The binder covers a largely helical surface of phosphoribosyl-dephospho-CoA transferase from Enterobacterales, where aromatic and aliphatic side chains lie among many arginines, with a strand alongside.

Target: MQRISFALSRRRCWRRVRSCLPRRFTAYAPVGAAIALSEHDWPWRWGITGSTGYALATQQPTLHAASDLDLVIRAPEPLARDTLQRWQAQTDTLACRVDTQVETPSGAFALSEWLREGRALVKTVTGPILTASPWSRELQ

Starting binder, a 79-residue minibinder: SDMVDFMYDMLGLPPSMDEEVLASIVMMMYEELMRDMENGGSEESLFGDLDEEDREDLMELMEEFLEYFESEEFFSNNN

Structure prediction before any mutation:
Amino acid sequence: MQRISFALSRRRCWRRVRSCLPRRFTAYAPVGAAIALSEHDWPWRWGITGSTGYALATQQPTLHAASDLDLVIRAPEPLARDTLQRWQAQTDTLACRVDTQVETPSGAFALSEWLREGRALVKTVTGPILTASPWSRELQ
Amino acid sequence: SDMVDFMYDMLGLPPSMDEEVLASIVMMMYEELMRDMENGGSEESLFGDLDEEDREDLMELMEEFLEYFESEEFFSNNN
């Protein structure tokens, strides 16, 4: 197998993808939403999650009109409530439904629930725990 | 890496985007491309401006990127 031939194939694809595909990508709601969100300076690592959900979602016809985008904020340390509220407000403006999970050392919790209720169900390795303090060392 | 740089450039995505977000977008597009090719290709799809050879090349590139990303990023649990 020739790596040069493989690289040349990718370079040819490059030219065509670059010339026409990005416009269609930004019109695809989950991609456009991710790009828009990436244009802000967030003080935390974040990503798109639910790889199994992506596969199942693309097999389900109901996602074409309002695709769900599942996001995760990596939160090894407590995060500022005001900045989390700003994140939620920004995701509420996007063209698709966005669900954000906050991943702590103890487990993940739903951001919208925590912001609304002051408490959230943290999905720990020993089971779900309802708490106002998701980063508490008592949760382990 | 050269693979990651190629993907940002080919998809027109901002280089400030986290690699994890990039990988997720590549996965979504790969599944969409696979579905499109199973149906014989469509000029109305996200890939409508690409001929069959370009679609196959793009699919192979996405597969290679996702395999690279799985071997380096998803298996690392030490972060």

All structures and outcomes here are model predictions, untested by experiment. Each variant is built on and compared with the current lead, initially the starting binder. Substitutions are always in the binder, and target residues are marked as such.

## Variant 1

Binder loop residue Glu44 grazes target Arg24, while Leu46 rests against target Arg24 and Tyr28. How does Glu44Tyr/Leu46Tyr look for binding?

Prediction: Poor; binding deteriorates, and the lead stays. No reliable pose emerges, so new contacts are unknown. Two bulky rings may crowd this loop.

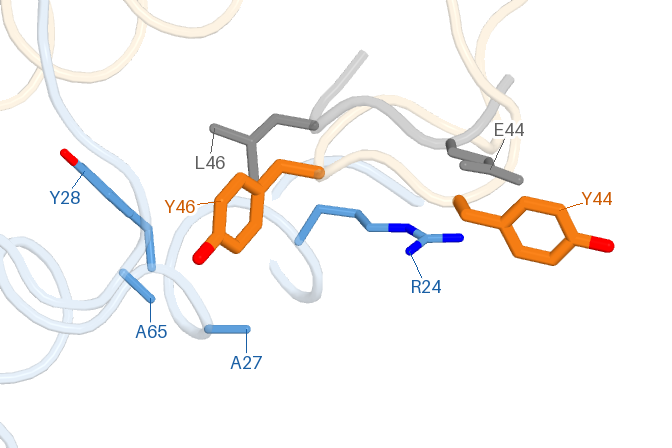
Leu46Tyr and Glu44Tyr near target Arg24 and Tyr28, with old side chains gray, new ones orange and target residues blue. Throughout, dashed lines are the polar contacts of just the one model drawn; the discussion ignores those that don't recur across predictions.

## Variant 2

Met10, in the binder's first helix, lies against target Trp14 and Val17; loop residues Pro14 and Ser16 meet target Ile35 and, faintly, Ser38. Does Met10Arg/Pro14Glu/Ser16Ala reduce binding?

Prediction: Yes, it does, and the lead is unchanged. The pose is uncertain, but placing charges at two hydrophobic contacts is a plausible cause.

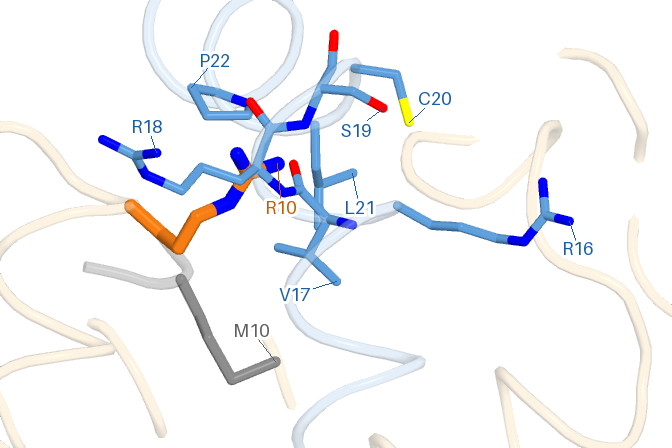
Met10Arg laid onto the earlier pose, near target Val17, Arg18 and Leu21.

## Variant 3

Met10 contacts target Trp14 and Val17, loop residue Ser45 hydrogen-bonds through its backbone to target Arg24, and Glu70 has no steady partner. Should I worry that Met10Leu/Ser45Gly/Glu70Lys will wreck binding?

Prediction: No, it should greatly enhance it, and this becomes the current lead. Leu10 keeps both contacts and adds target Arg18. Gly45 retains its bond, and the backbones of binder Glu43 and Glu44 now also bond to target Arg24. Leucine may fit more snugly and glycine may let the loop settle, though their contributions cannot be separated.

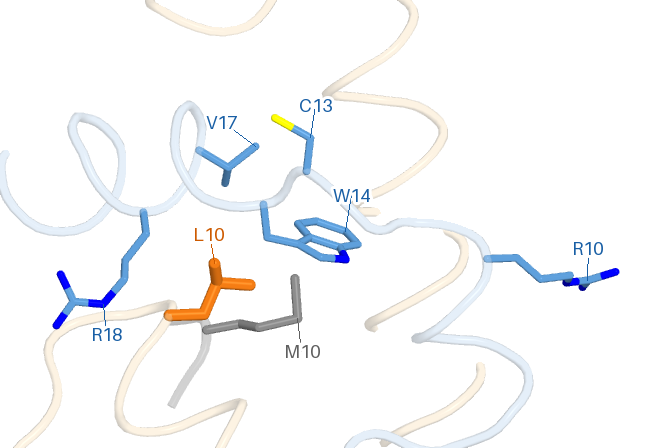
Met10Leu beside target Trp14, Val17 and Arg18.

## Variant 4

Leu11 in the first helix touches target Phe25, and Ile25 in the second skims target Val31, Ala34 and Ile48. True or false: Leu11Phe/Ile25Val binds less tightly than the current lead.

Prediction: False; it binds more tightly and takes the lead. Phe11 spans target Leu21 and Phe25, while Val25 stays in light contact. Binder Met62 also reaches target Phe25. The ring probably fills this hydrophobic patch better, although it is not tried alone.

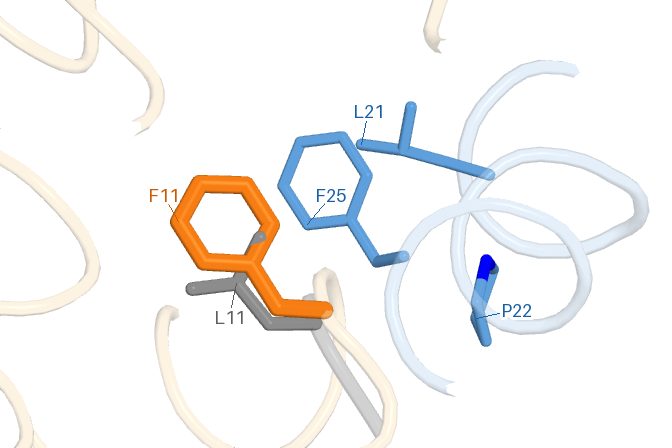
Leu11Phe with target Leu21, Pro22 and Phe25.

## Variant 5

Ser1 has no steady target contact, and Val21 in the second helix sits against target Trp46. What is the outlook for Ser1Met/Val21Thr?

Prediction: Very poor; binding falls sharply, so the lead stands. The binder shifts, with Met1 brushing target Leu8 and Thr21 only skimming target Trp46 and its surroundings. Threonine resembles valine in shape, but its hydroxyl may suit this nonpolar spot badly.

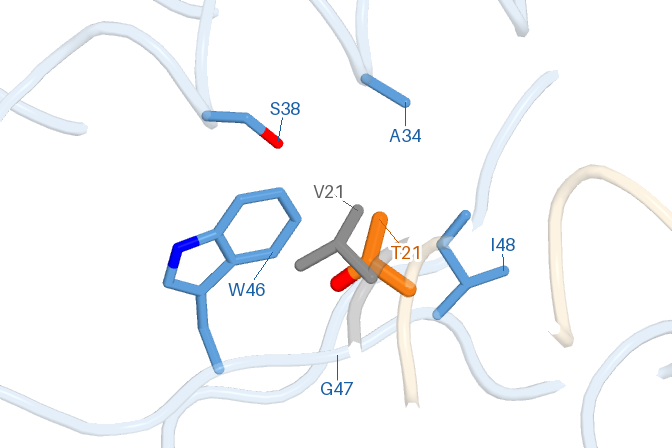
Val21Thr among target Ala34, Trp46 and Ile48.

## Variant 6

Binder Phe6, in the first helix, leans on target Trp14, and loop residue Leu50 on target Val17. Does Phe6Ile/Leu50Trp weaken binding?

Prediction: Yes, it weakens it, and neither substitution is kept. In a shifted pose, Ile6 meets target Ile4 and Trp50 meets target Cys20. Binder Ser24 loses its hydrogen bond to the backbone of target Ile48. Losing one ring and accommodating a larger one elsewhere could both contribute.

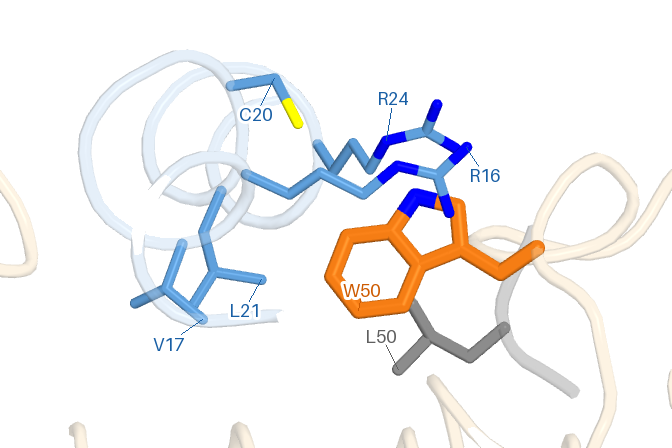
Leu50Trp near target Val17, Cys20 and Leu21.

## Variant 7

Binder Phe6 touches target Trp14, whereas helical Glu19 and Glu60 lack steady partners. Is there reason to fear that Phe6His/Glu19Asp/Glu60Ser harms binding?

Prediction: Yes, binding worsens, leaving the lead in place. His6 still meets target Trp14, Asp19 stays free and Ser60 grazes target Arg11. The pose moves, however, and binder Phe11 loses target Leu21. Together with the isoleucine variant, this suggests that position 6 prefers a nonpolar ring.

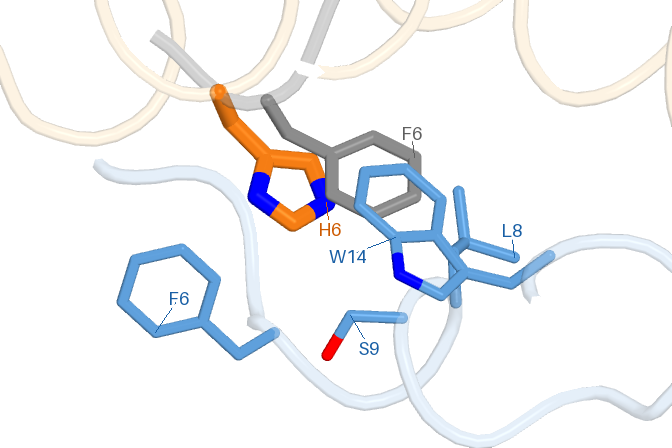
Phe6His beside target Phe6 and Trp14.

## Variant 8

Ser24 in the second helix touches target Ile48 and hydrogen-bonds to its backbone; Glu64 in the third skims target Ser5, Ala7 and Leu8. True or false: Ser24Asp/Glu64Met loosens binding.

Prediction: False; binding is roughly equal, and the lead holds. Asp24 preserves both interactions, and Met64 reaches target Ile4. Binder Leu10 exchanges target Trp14 and Val17 for Leu21, so gains and losses may cancel.

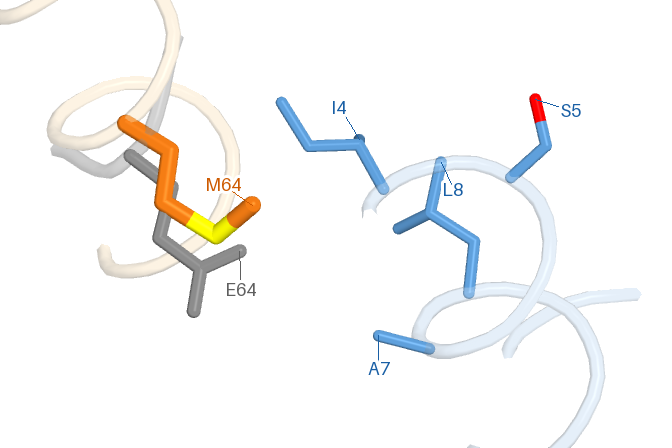
Glu64Met near target Ile4, Ser5 and Leu8.

## Variant 9

Leu10 contacts target Trp14, Val17 and Arg18. In the binder's loop, Phe47 covers target Leu21 and Phe25, while Asp49 touches target Cys20 and forms salt bridges with target Arg23 and Arg24. How does Leu10Phe/Phe47Ala/Asp49His look?

Prediction: Unremarkable, with binding about unchanged and no new lead. Ala47 loses contact, but Phe10 and His49 both reach target Leu21, perhaps compensating. His49 also hydrogen-bonds to target Arg24 and the backbone of target Val17.

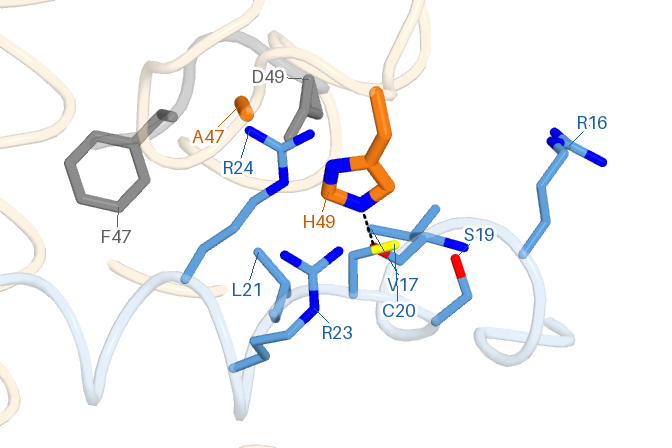
Asp49His and Phe47Ala near target Cys20, Leu21 and Arg24.

## Variant 10

Asp49 touches target Cys20 and pairs with target Arg23 and Arg24; Glu72, in a later loop, touches target Met1. Does Asp49His/Glu72Asp reduce binding?

Prediction: No, binding holds about level, and the lead remains. Asp72 loses contact. His49 lies against target Cys20, Leu21 and Arg24, hydrogen-bonding to the last, which apparently makes up for the salt bridges.

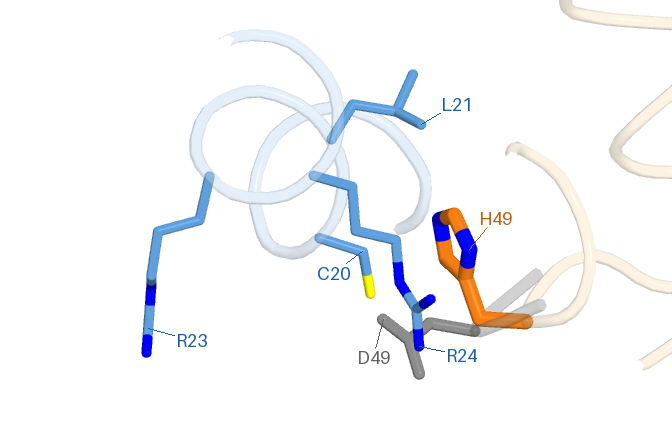
Asp49His with target Cys20, Leu21, Arg23 and Arg24.

## Variant 11

Loop residue Asp18 forms a salt bridge with target Arg45, and Arg35 in the second helix has no steady partner. I'm worried Asp18Gln/Arg35Glu might wreck binding. Should I be?

Prediction: No, it should improve it, making this the current lead. Gln18 hydrogen-bonds to the backbone of target Trp44, and binder Met28 gains target Ile48. Glutamine's extra reach may help. Glu35 makes no steady contact, though its charge could suit the arginine-rich target.

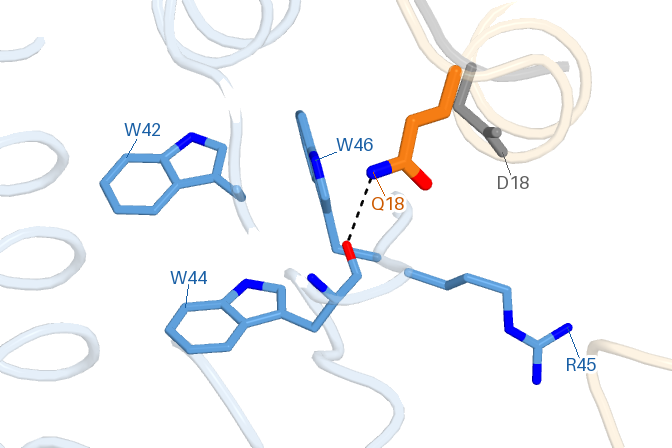
Asp18Gln near target Trp44 and Arg45.

## Variant 12

Glu20 in the second helix forms a salt bridge with target Arg45, as loop residue Asp51 does with target Arg16. True or false: Glu20Val/Asp51Ser binds less tightly than the current lead.

Prediction: True, far less tightly, so it is dropped. The binder moves, Val20 only brushes target Arg45 and Trp46, and Ser51 has no steady partner. Removing both salt bridges is the likely cost.

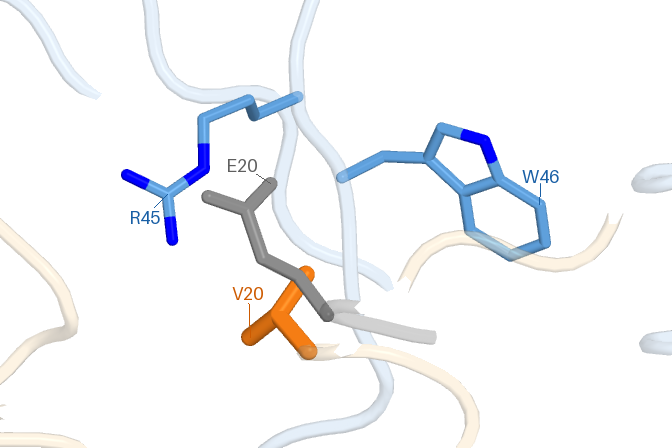
Glu20Val beside target Arg45 and Trp46.

## Variant 13

Phe11 spans target Leu21 and Phe25. Tyr68 in the third helix has no steady contact, and Asn78 in the fourth grazes target Arg74. How does Phe11Trp/Tyr68Ser/Asn78Leu fare?

Prediction: Badly; binding deteriorates greatly, and the lead stays. In the altered pose, Trp11 and Leu78 lack steady contacts, and Ser68 just reaches target Arg10. Tryptophan may be too large for the patch that phenylalanine fills.

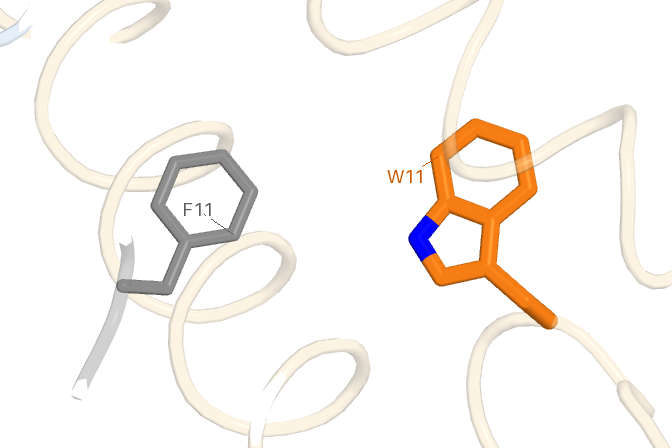
Phe11Trp with the old binder laid onto the new pose, and no target residue close enough to draw.

## Variant 14

Leu10 rests on target Trp14, Val17 and Arg18, and Leu46 on target Tyr28. Does Leu10Tyr/Leu46Met lower binding?

Prediction: Yes, by a large margin, and neither is retained. Tyr10 adds target Leu21 and a hydrogen bond to the backbone of target Val17; Met46 adds target Arg24 and Phe25. Yet the pose shifts, and binder Asp9 loses contacts with target Arg18. Since phenylalanine seems tolerated at position 10, the hydroxyl may be responsible, though Met46 could share the blame.

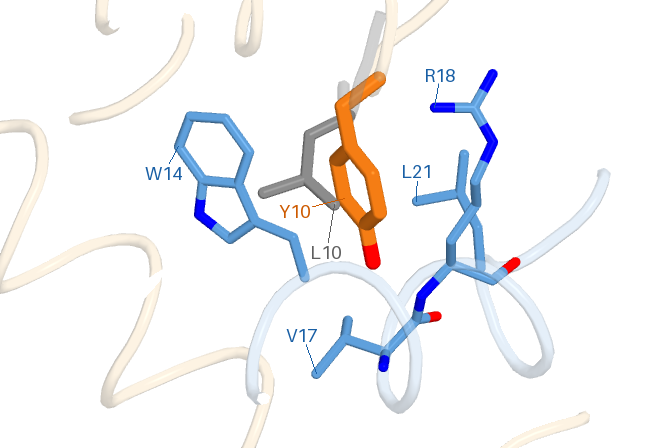
Leu10Tyr among target Trp14, Val17, Arg18 and Leu21.

## Variant 15

Asp2 in the first helix lacks a steady partner, Gln18 bonds to the backbone of target Trp44, and Leu46 touches target Tyr28. Should I be concerned about Asp2Ser/Gln18Lys/Leu46Gln?

Prediction: Yes, binding becomes much worse, and the lead stands. No dependable pose is found. Lysine might be repelled by target Arg45, and glutamine may replace leucine's hydrophobic contact poorly.

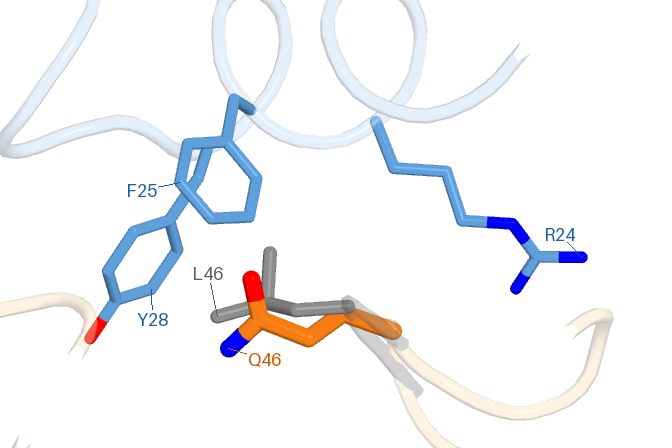
Leu46Gln laid onto the earlier pose, near target Arg24, Phe25 and Tyr28.

## Variant 16

In the second helix, Val21 meets target Trp46 and Met28 meets target Pro30 and Ile48; Leu46 touches target Tyr28. True or false: Val21Leu/Met28Phe/Leu46Gln weakens binding.

Prediction: True, severely, so the lead is unchanged. As the binder shifts, all three change partners: Leu21 to target Ala34 and Ile48, Phe28 to target Phe25 and Tyr28, and Gln46 to target Pro22. The bulkier helix side chains may not fit the original arrangement.

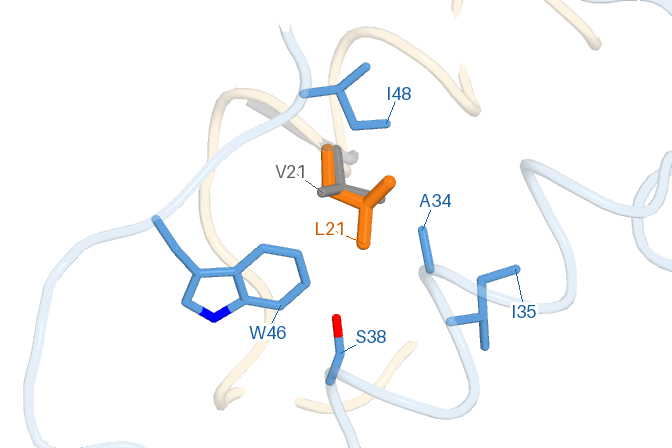
Val21Leu near target Ala34, Trp46 and Ile48, with the old binder laid onto the new pose.

## Variant 17

Leu10 contacts target Trp14, Val17 and Arg18, Gln18 bonds to the backbone of target Trp44, and Leu50 touches target Val17. How does Leu10Tyr/Gln18Trp/Leu50Ile look for binding?

Prediction: Very poor; binding drops steeply, and all three are discarded. Without a trustworthy pose, contacts cannot explain this, although both variants containing Tyr10 fare badly.

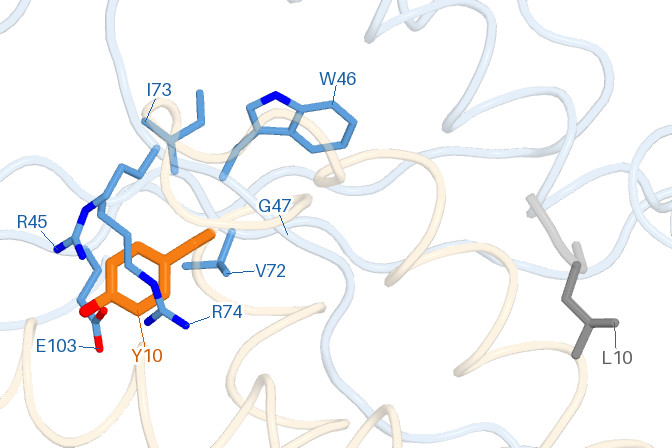
Leu10Tyr laid onto the earlier pose, with target Arg45, Trp46 and Arg74.

## Variant 18

Phe11 covers target Leu21 and Phe25, while Glu35 has no steady contact. Does Phe11Trp/Glu35Tyr reduce binding?

Prediction: Yes, greatly, and the lead holds. Trp11 keeps both partners and Tyr35 stays free, but the pose shifts and binder Asp9 loses its salt bridge with target Arg18. Excess bulk at position 11 would fit both Trp11 variants, though the lost charge at 35 may also matter.

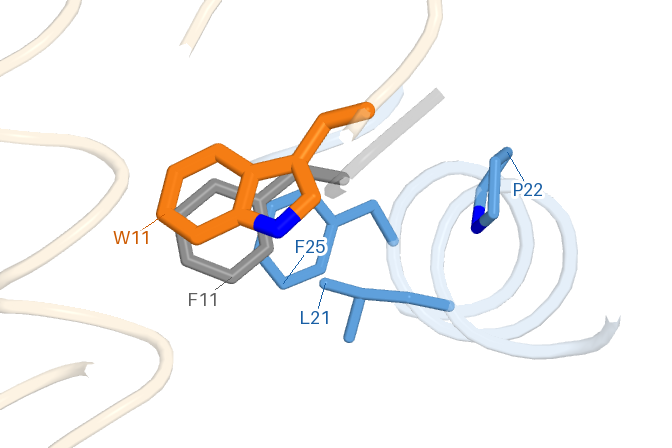
Phe11Trp against target Leu21 and Phe25.

## Variant 19

Val21 sits against target Trp46, and Met28 against target Pro30 and Ile48. Might Val21Arg/Met28His damage binding?

Prediction: Yes, it worsens markedly, and the lead stays. The pose is unresolved, but a charge and a polar ring probably suit these hydrophobic sites poorly.

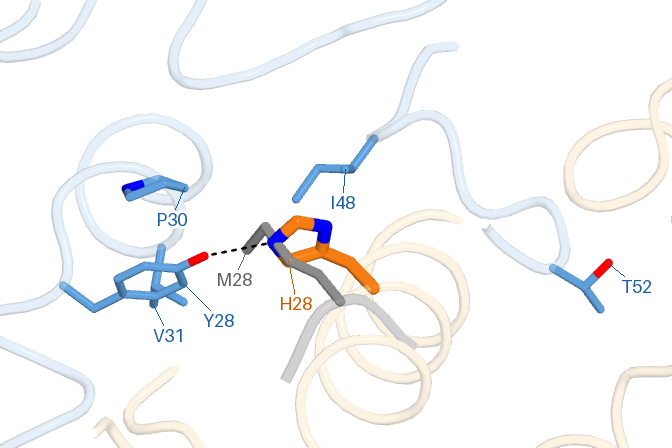
Met28His near target Tyr28, Pro30 and Ile48.

## The resulting design

The best design overall is variant 11, carrying Met10Leu/Leu11Phe/Asp18Gln/Ile25Val/Arg35Glu/Ser45Gly/Glu70Lys. It is predicted to bind far better than the starting binder, with a confidently modelled interface.

Final binder: SDMVDFMYDLFGLPPSMQEEVLASVVMMMYEELMEDMENGGSEEGLFGDLDEEDREDLMELMEEFLEYFKSEEFFSNNN

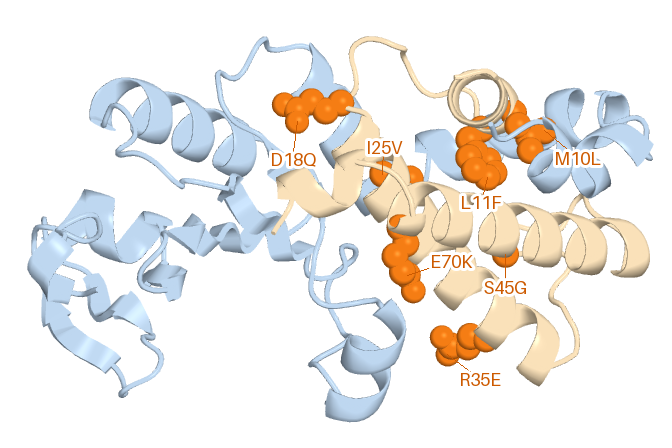
The final complex, with the target pale blue, the binder pale orange and side chains that differ from the start as orange spheres.

## What does this target want from a binder?

Every variant combines substitutions, so preferences at single positions are inferences. The predictions favor closely fitted hydrophobic side chains. Binder Phe6 and Leu10 cover target Trp14, Phe11 spans target Leu21 and Phe25, and Leu46 and Leu50 meet target Tyr28 and Val17. Along the second helix, they favor compact Val21 against target Trp46 and flexible Met28 against target Pro30 and Ile48.

Around these, they favor acidic binder residues facing target arginines: Asp9 with Arg18, Glu20 with Arg45 and Asp51 with Arg16. Binder Gln18 and Ser24 bond to the target's backbone, and the backbone of the Gly45 loop holds target Arg24. Binder position 24 appears to tolerate aspartate, and position 49 histidine.

The predictions argue against tyrosine or arginine at binder position 10, tryptophan at 11, polar or larger residues at 21, rings at 28, replacing Leu46, and removing the acids at 20 and 51 together. Extra contacts that come with a displaced binder are not favored.